# Side-chain replacements in a minibinder against the Vps36 GLUE domain

A site built largely from β-strands poses two chemical problems: exposed backbone groups need hydrogen-bond partners, and the mixed nonpolar and charged side chains around them need a complementary surface. The target here was such a site on the N-terminal GLUE domain of Drosophila melanogaster vacuolar protein-sorting-associated protein 36.

Target sequence: MNRFAYVEARLSPNESFVSRDNRVKIYDGDQKTDFEDGEVVLTTHRLFWGRPGEIARAAVTLCLPLSYVISVSEETTASNFFGRKTRIIMHLHP

Starting binder sequence: QLSEKRLKKLFPGGDVPPNVLEFQKKLRKPSKSKVTFGMSREMAKQIIKILLKLNGIEDPKVVQAYLEEFEEEAKEAENQ

Computed backbone of the complex, before any changes:
Amino acid sequence: MNRFAYVEARLSPNESFVSRDNRVKIYDGDQKTDFEDGEVVLTTHRLFWGRPGEIARAAVTLCLPLSYVISVSEETTASNFFGRKTRIIMHLHP
Amino acid sequence: QLSEKRLKKLFPGGDVPPNVLEFQKKLRKPSKSKVTFGMSREMAKQIIKILLKLNGIEDPKVVQAYLEEFEEEAKEAENQ
């Protein structure tokens, strides 16, 4: 959580939208956080998480710069065959 | 992280490009900080491509190998 910043959800001039997802939960290690059922917007540079409507209105939302991410892996689960969502672990720089 | 097998397949002479070697070294370092998102595997793949690009890795054969490694890991777990 210490690599997240609160910033206005606006694209920089050289930054492009990539994709979005909804009903995204954030976990801190194995523990749940207060960040439940949010929207995520992925850009060429950053990952935004906001409560419904926050990103669309350019509110101040959580932001993770992708430059802080070392790697991505998937947490194992047998129950996600048709669920479309899985637990994706982002390994961050110390 | 690419396996030794995939690295030998991509670079049979053992001449791995410097940017790939440096990225593999980063992946070997222990990380005590992590955060987990409940998101689609498709978005995870998009993030992998961006991370590779940020490390100067855009060769389609190399990018595809990293994506396949990610997919194989999930496929093996599913077949358990």

The 80-residue binder paired a strand with the target's backbone and laid its third helix across a neighbouring nonpolar patch. It served as the first lead, and each variant was built on and compared with the current lead. All structures and binding effects were computed, not measured. Residues belong to the binder unless identified as the target's.

1. G38S/R41N/F70L lowered predicted affinity and was set aside. In the third helix, R41 had formed a salt bridge with target E74 and rested against target T86, whereas N41 offered only a hydrogen bond to that glutamate. S38 and L70 kept their predecessors' contacts. Losing the charge pair was a plausible cause, although it was not tested alone.

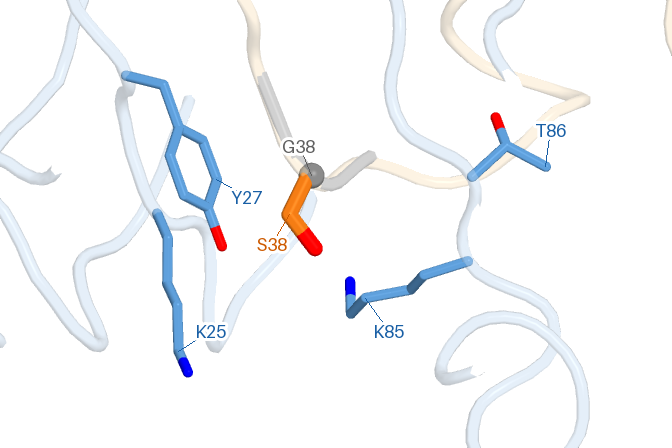
G38S is shown with the old residue in gray, the new side chain in orange, and target K25 and Y27 in blue. Only one of the repeated predictions is pictured each time, with dashes for its possible hydrogen bonds; the text follows the consensus of the predictions, so the two can differ.

2. With L27T/T36S, predicted affinity stayed about the same, and the starting design remained the lead. T27, in the second helix, still touched target I70 and S71. In the strand, S36 preserved the backbone bond to target Y27 and the packing against target Y27 and R87, suggesting that threonine's methyl group added little.

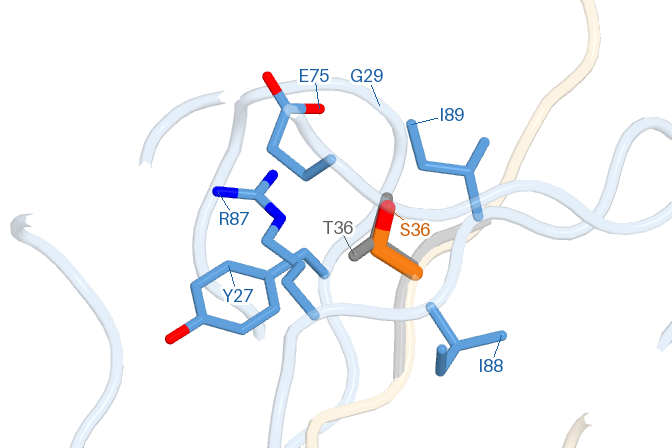
T36S is shown beside target Y27, R87 and I89.

3. Predicted affinity fell with S40W/A44W/F70K, which was dropped. The loop residue W40 reached target R84, and W44 in the third helix touched target V72 and E74 as well as alanine's partner, target I88. K70 exchanged packing on target S73 for a hydrogen bond to the backbone of target V72. However, V35, T36 and M43 each lost packing, so the added bulk may have disturbed the fit.

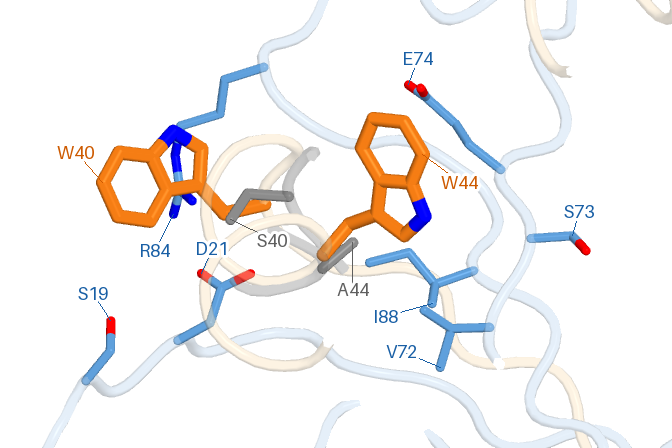
S40W and A44W appear among target D21, V72, E74, R84 and I88.

4. L27S/L51W produced a slight fall in predicted affinity and was not kept. S27 largely withdrew from target I70 and S71. In the third helix, W51 extended leucine's contacts to target I70 and V72 and hydrogen-bonded to the backbone of target V69. F37, M43 and Q46 lost contacts, perhaps because accommodating the indole shifted the binder.

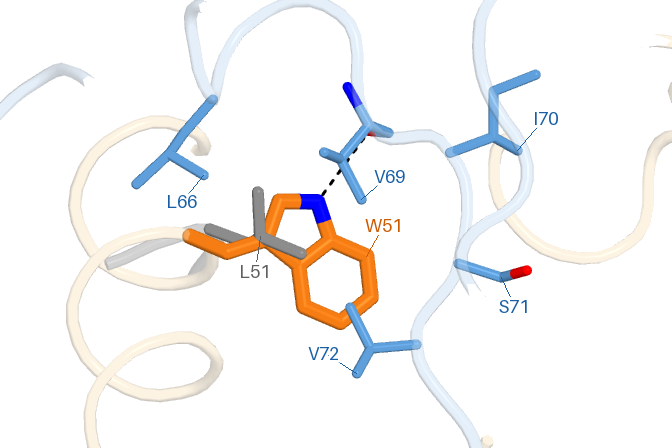
L51W is shown with target V69, I70, S71 and V72.

5. F23Y/S33E raised predicted affinity and became the current lead. In the second helix, F23 had only grazed target I70, but tyrosine, with its added hydroxyl, hydrogen-bonded to that residue's backbone. In the strand, E33 retained the backbone pairing with target L92 and added a salt bridge to target R3. Either new interaction, or both, could have contributed.

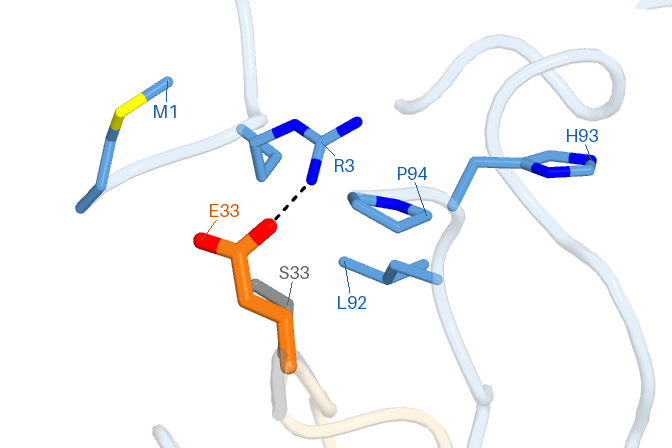
S33E appears beside target R3 and L92.

6. For I50V/F70Y, predicted affinity rose slightly, and both replacements were carried forward. V50 kept isoleucine's contacts with target L42, T44 and L66 and also met target V18, so the smaller branched side chain still suited this mostly nonpolar patch. In the fourth helix, Y70 stayed against target S73 and added packing and a hydrogen bond to target E74. The two contributions were not separated.

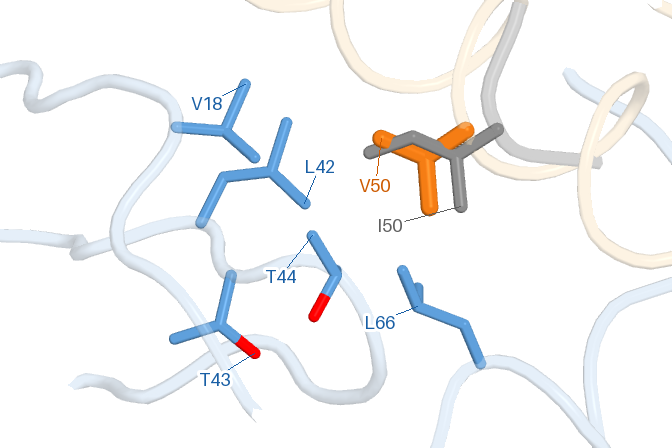
I50V is shown among target V18, L42, T44 and L66.

7. V16P/T36P left predicted affinity essentially unchanged, and the current lead stood. Loop position 16 made no lasting target contact with either residue. P36 kept threonine's contacts and added target I89. Proline lacks an amide hydrogen and often disrupts strands, but the backbone bond to target Y27 survived, presumably because position 36 supplied the carbonyl.

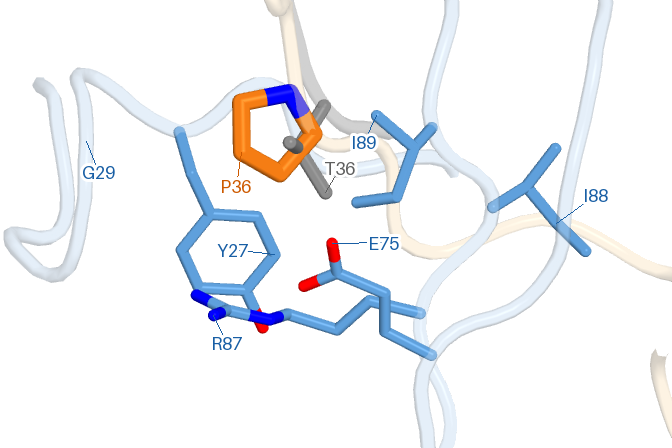
T36P is shown with target Y27, R87 and I89.

8. Y23I/A74Y brought predicted affinity down and was discarded. I23 lost tyrosine's hydrogen bond to the backbone of target I70 and no longer held any steady contact. In the fourth helix, Y74 lay against target E74, which alanine had scarcely reached, while Y70 lost its packing there. Disengagement at position 23 or competition between the tyrosines could have been responsible.

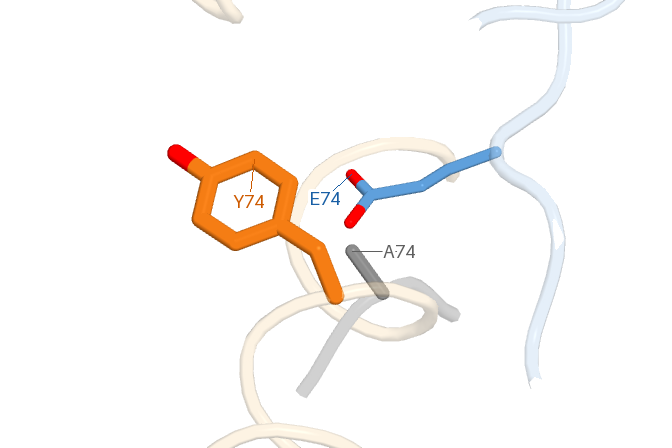
Binder replacement A74Y appears next to target E74.

9. Predicted affinity held level with I48T/E78A, so neither replacement was adopted. T48 gave up most of isoleucine's contact with target V72. A78 removed a negative charge near target E74 but also lost packing on target S79. Relief of repulsion may have offset the poorer packing, or both effects may have been small.

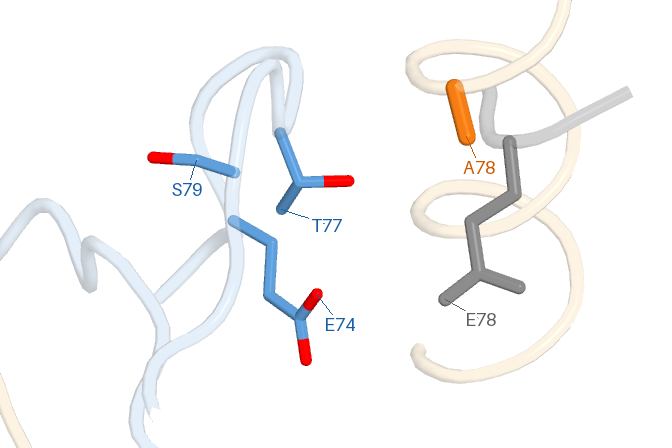
E78A is shown with target E74, T77 and S79.

10. G38S/Y70F made no appreciable difference to predicted affinity, and the current lead was retained. S38 kept glycine's backbone pairing with target K25 and also packed against it. F70 lost the hydrogen bond to target E74 but stayed on target S73 and reached target I88. The tyrosine hydroxyl thus appeared dispensable here, and G38S became a less likely explanation for variant 1.

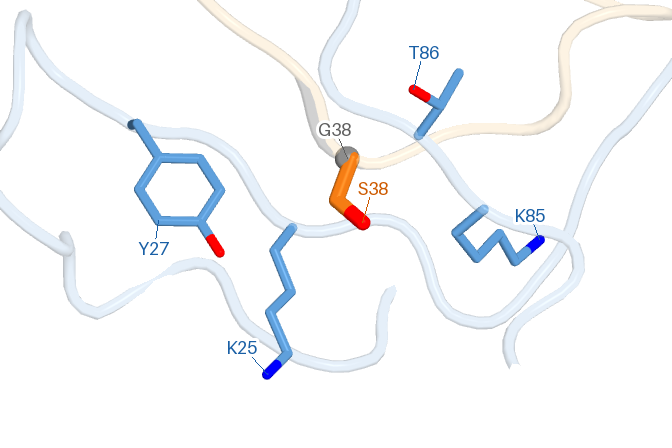
G38S appears with target K25, Y27, K85 and T86.

11. With K26I/T36P/I47T, predicted affinity hardly moved, and the lead did not change. Position 26 remained at the fringe of target I70 and H93, and P36 again reached target I89. The smaller, more polar T47 lost target L42 but kept target V72 and M90. The E33 salt bridge also disappeared, although new contacts from K32 to target L92 and P94 may have compensated.

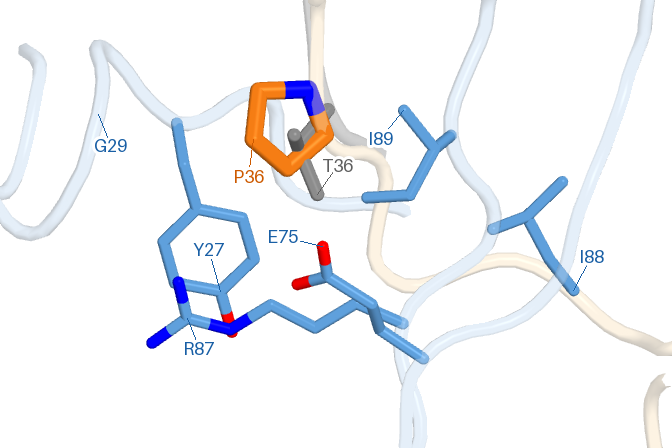
T36P is shown near target Y27, I88 and I89.

12. E33V/T36P/V50A gave about the same predicted affinity and was not taken forward. V33 kept the backbone bond to target L92 but could not form a salt bridge with target R3. A50 retained only target L42, and Y23 lost its hydrogen bond. P36 and several other residues gained packing, but the contacts did not clearly explain why the losses were tolerated.

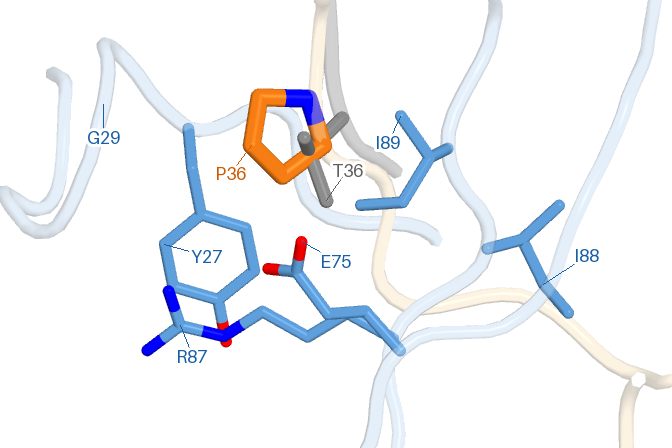
T36P appears alongside target Y27, G29, R87 and I89.

13. K34R/T36P/K75E produced a slight rise in predicted affinity and became the current lead. K34 had rested against target I89, and the longer arginine added target H91 and a salt bridge to target E75. P36 packed on target Y27 and I89, while binder position 75 stayed off the interface. Because earlier variants containing T36P had been neutral, R34 was a plausible contributor, though it was never isolated.

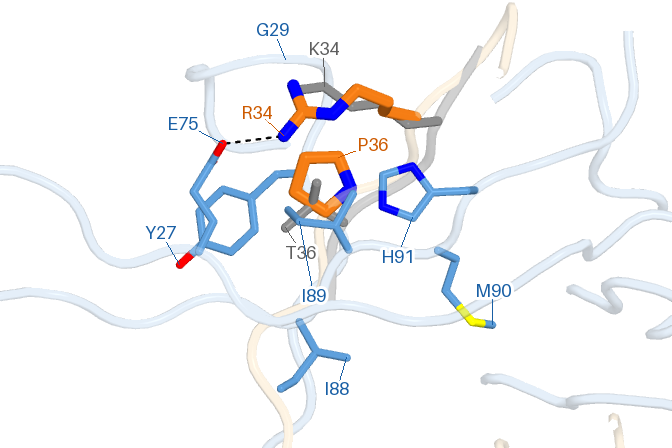
K34R and T36P are shown with target Y27, E75, I89 and H91.

14. Predicted affinity was about level after V35L/Y70T, and the current lead stayed in place. L35 reproduced valine's packing on target F4 and L92 and its backbone bond to target M90. T70 lost tyrosine's contacts with target S73 and E74 and only brushed target V72. Position 70 therefore seemed not to require an aromatic ring, unless gains elsewhere masked the loss.

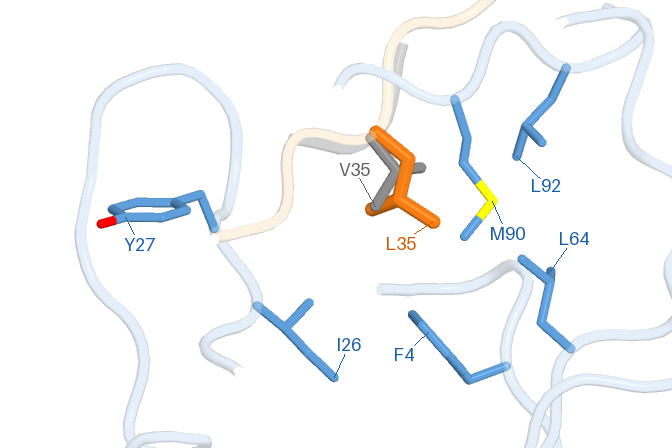
V35L is shown among target F4, M90 and L92.

The best design overall was variant 13, which carried F23Y/S33E/K34R/T36P/I50V/F70Y/K75E. Its predicted affinity was far above that of the start, and its interface was modelled with confidence.

Final binder sequence: QLSEKRLKKLFPGGDVPPNVLEYQKKLRKPSKERVPFGMSREMAKQIIKVLLKLNGIEDPKVVQAYLEEYEEEAEEAENQ

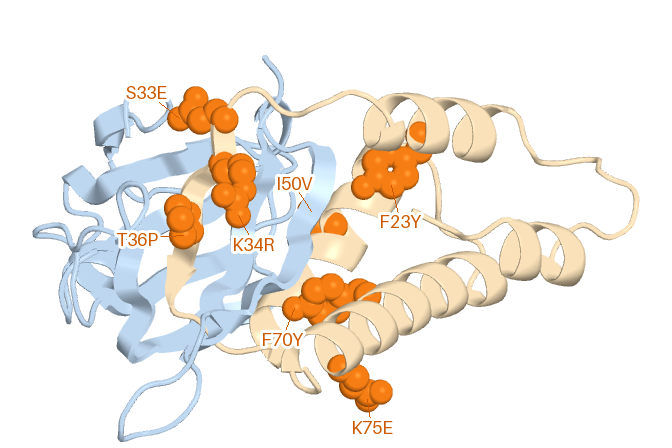
The final complex is shown with the target in pale blue, the binder in pale orange, and side chains that differ from the start as orange spheres.

The predictions favored a binder whose strand, at positions 33 to 38, paired with the backbone of target K25, Y27, I88, M90 and L92. That strand presented nonpolar side chains, with valine or leucine at 35 and phenylalanine at 37, and it accepted proline at 36. In the third helix, M43, I47, V50, L51 and L54 covered the patch around target L42, L66, V69 and V72, with smaller residues tolerated at 47 and 50.

Around this core, the favored design placed arginines at 34 and 41 opposite target E75 and E74, glutamate at 33 opposite target R3, and tyrosine at 23 beside the backbone of target I70. The polar bonds at 23, 33 and 70 could be lost in some combinations without a predicted penalty. The predictions disfavored variants that removed the charge at 41, put tryptophan at 40, 44 or 51, or combined isoleucine at 23 with tyrosine at 74, although each of these cautions rested on replacements made together.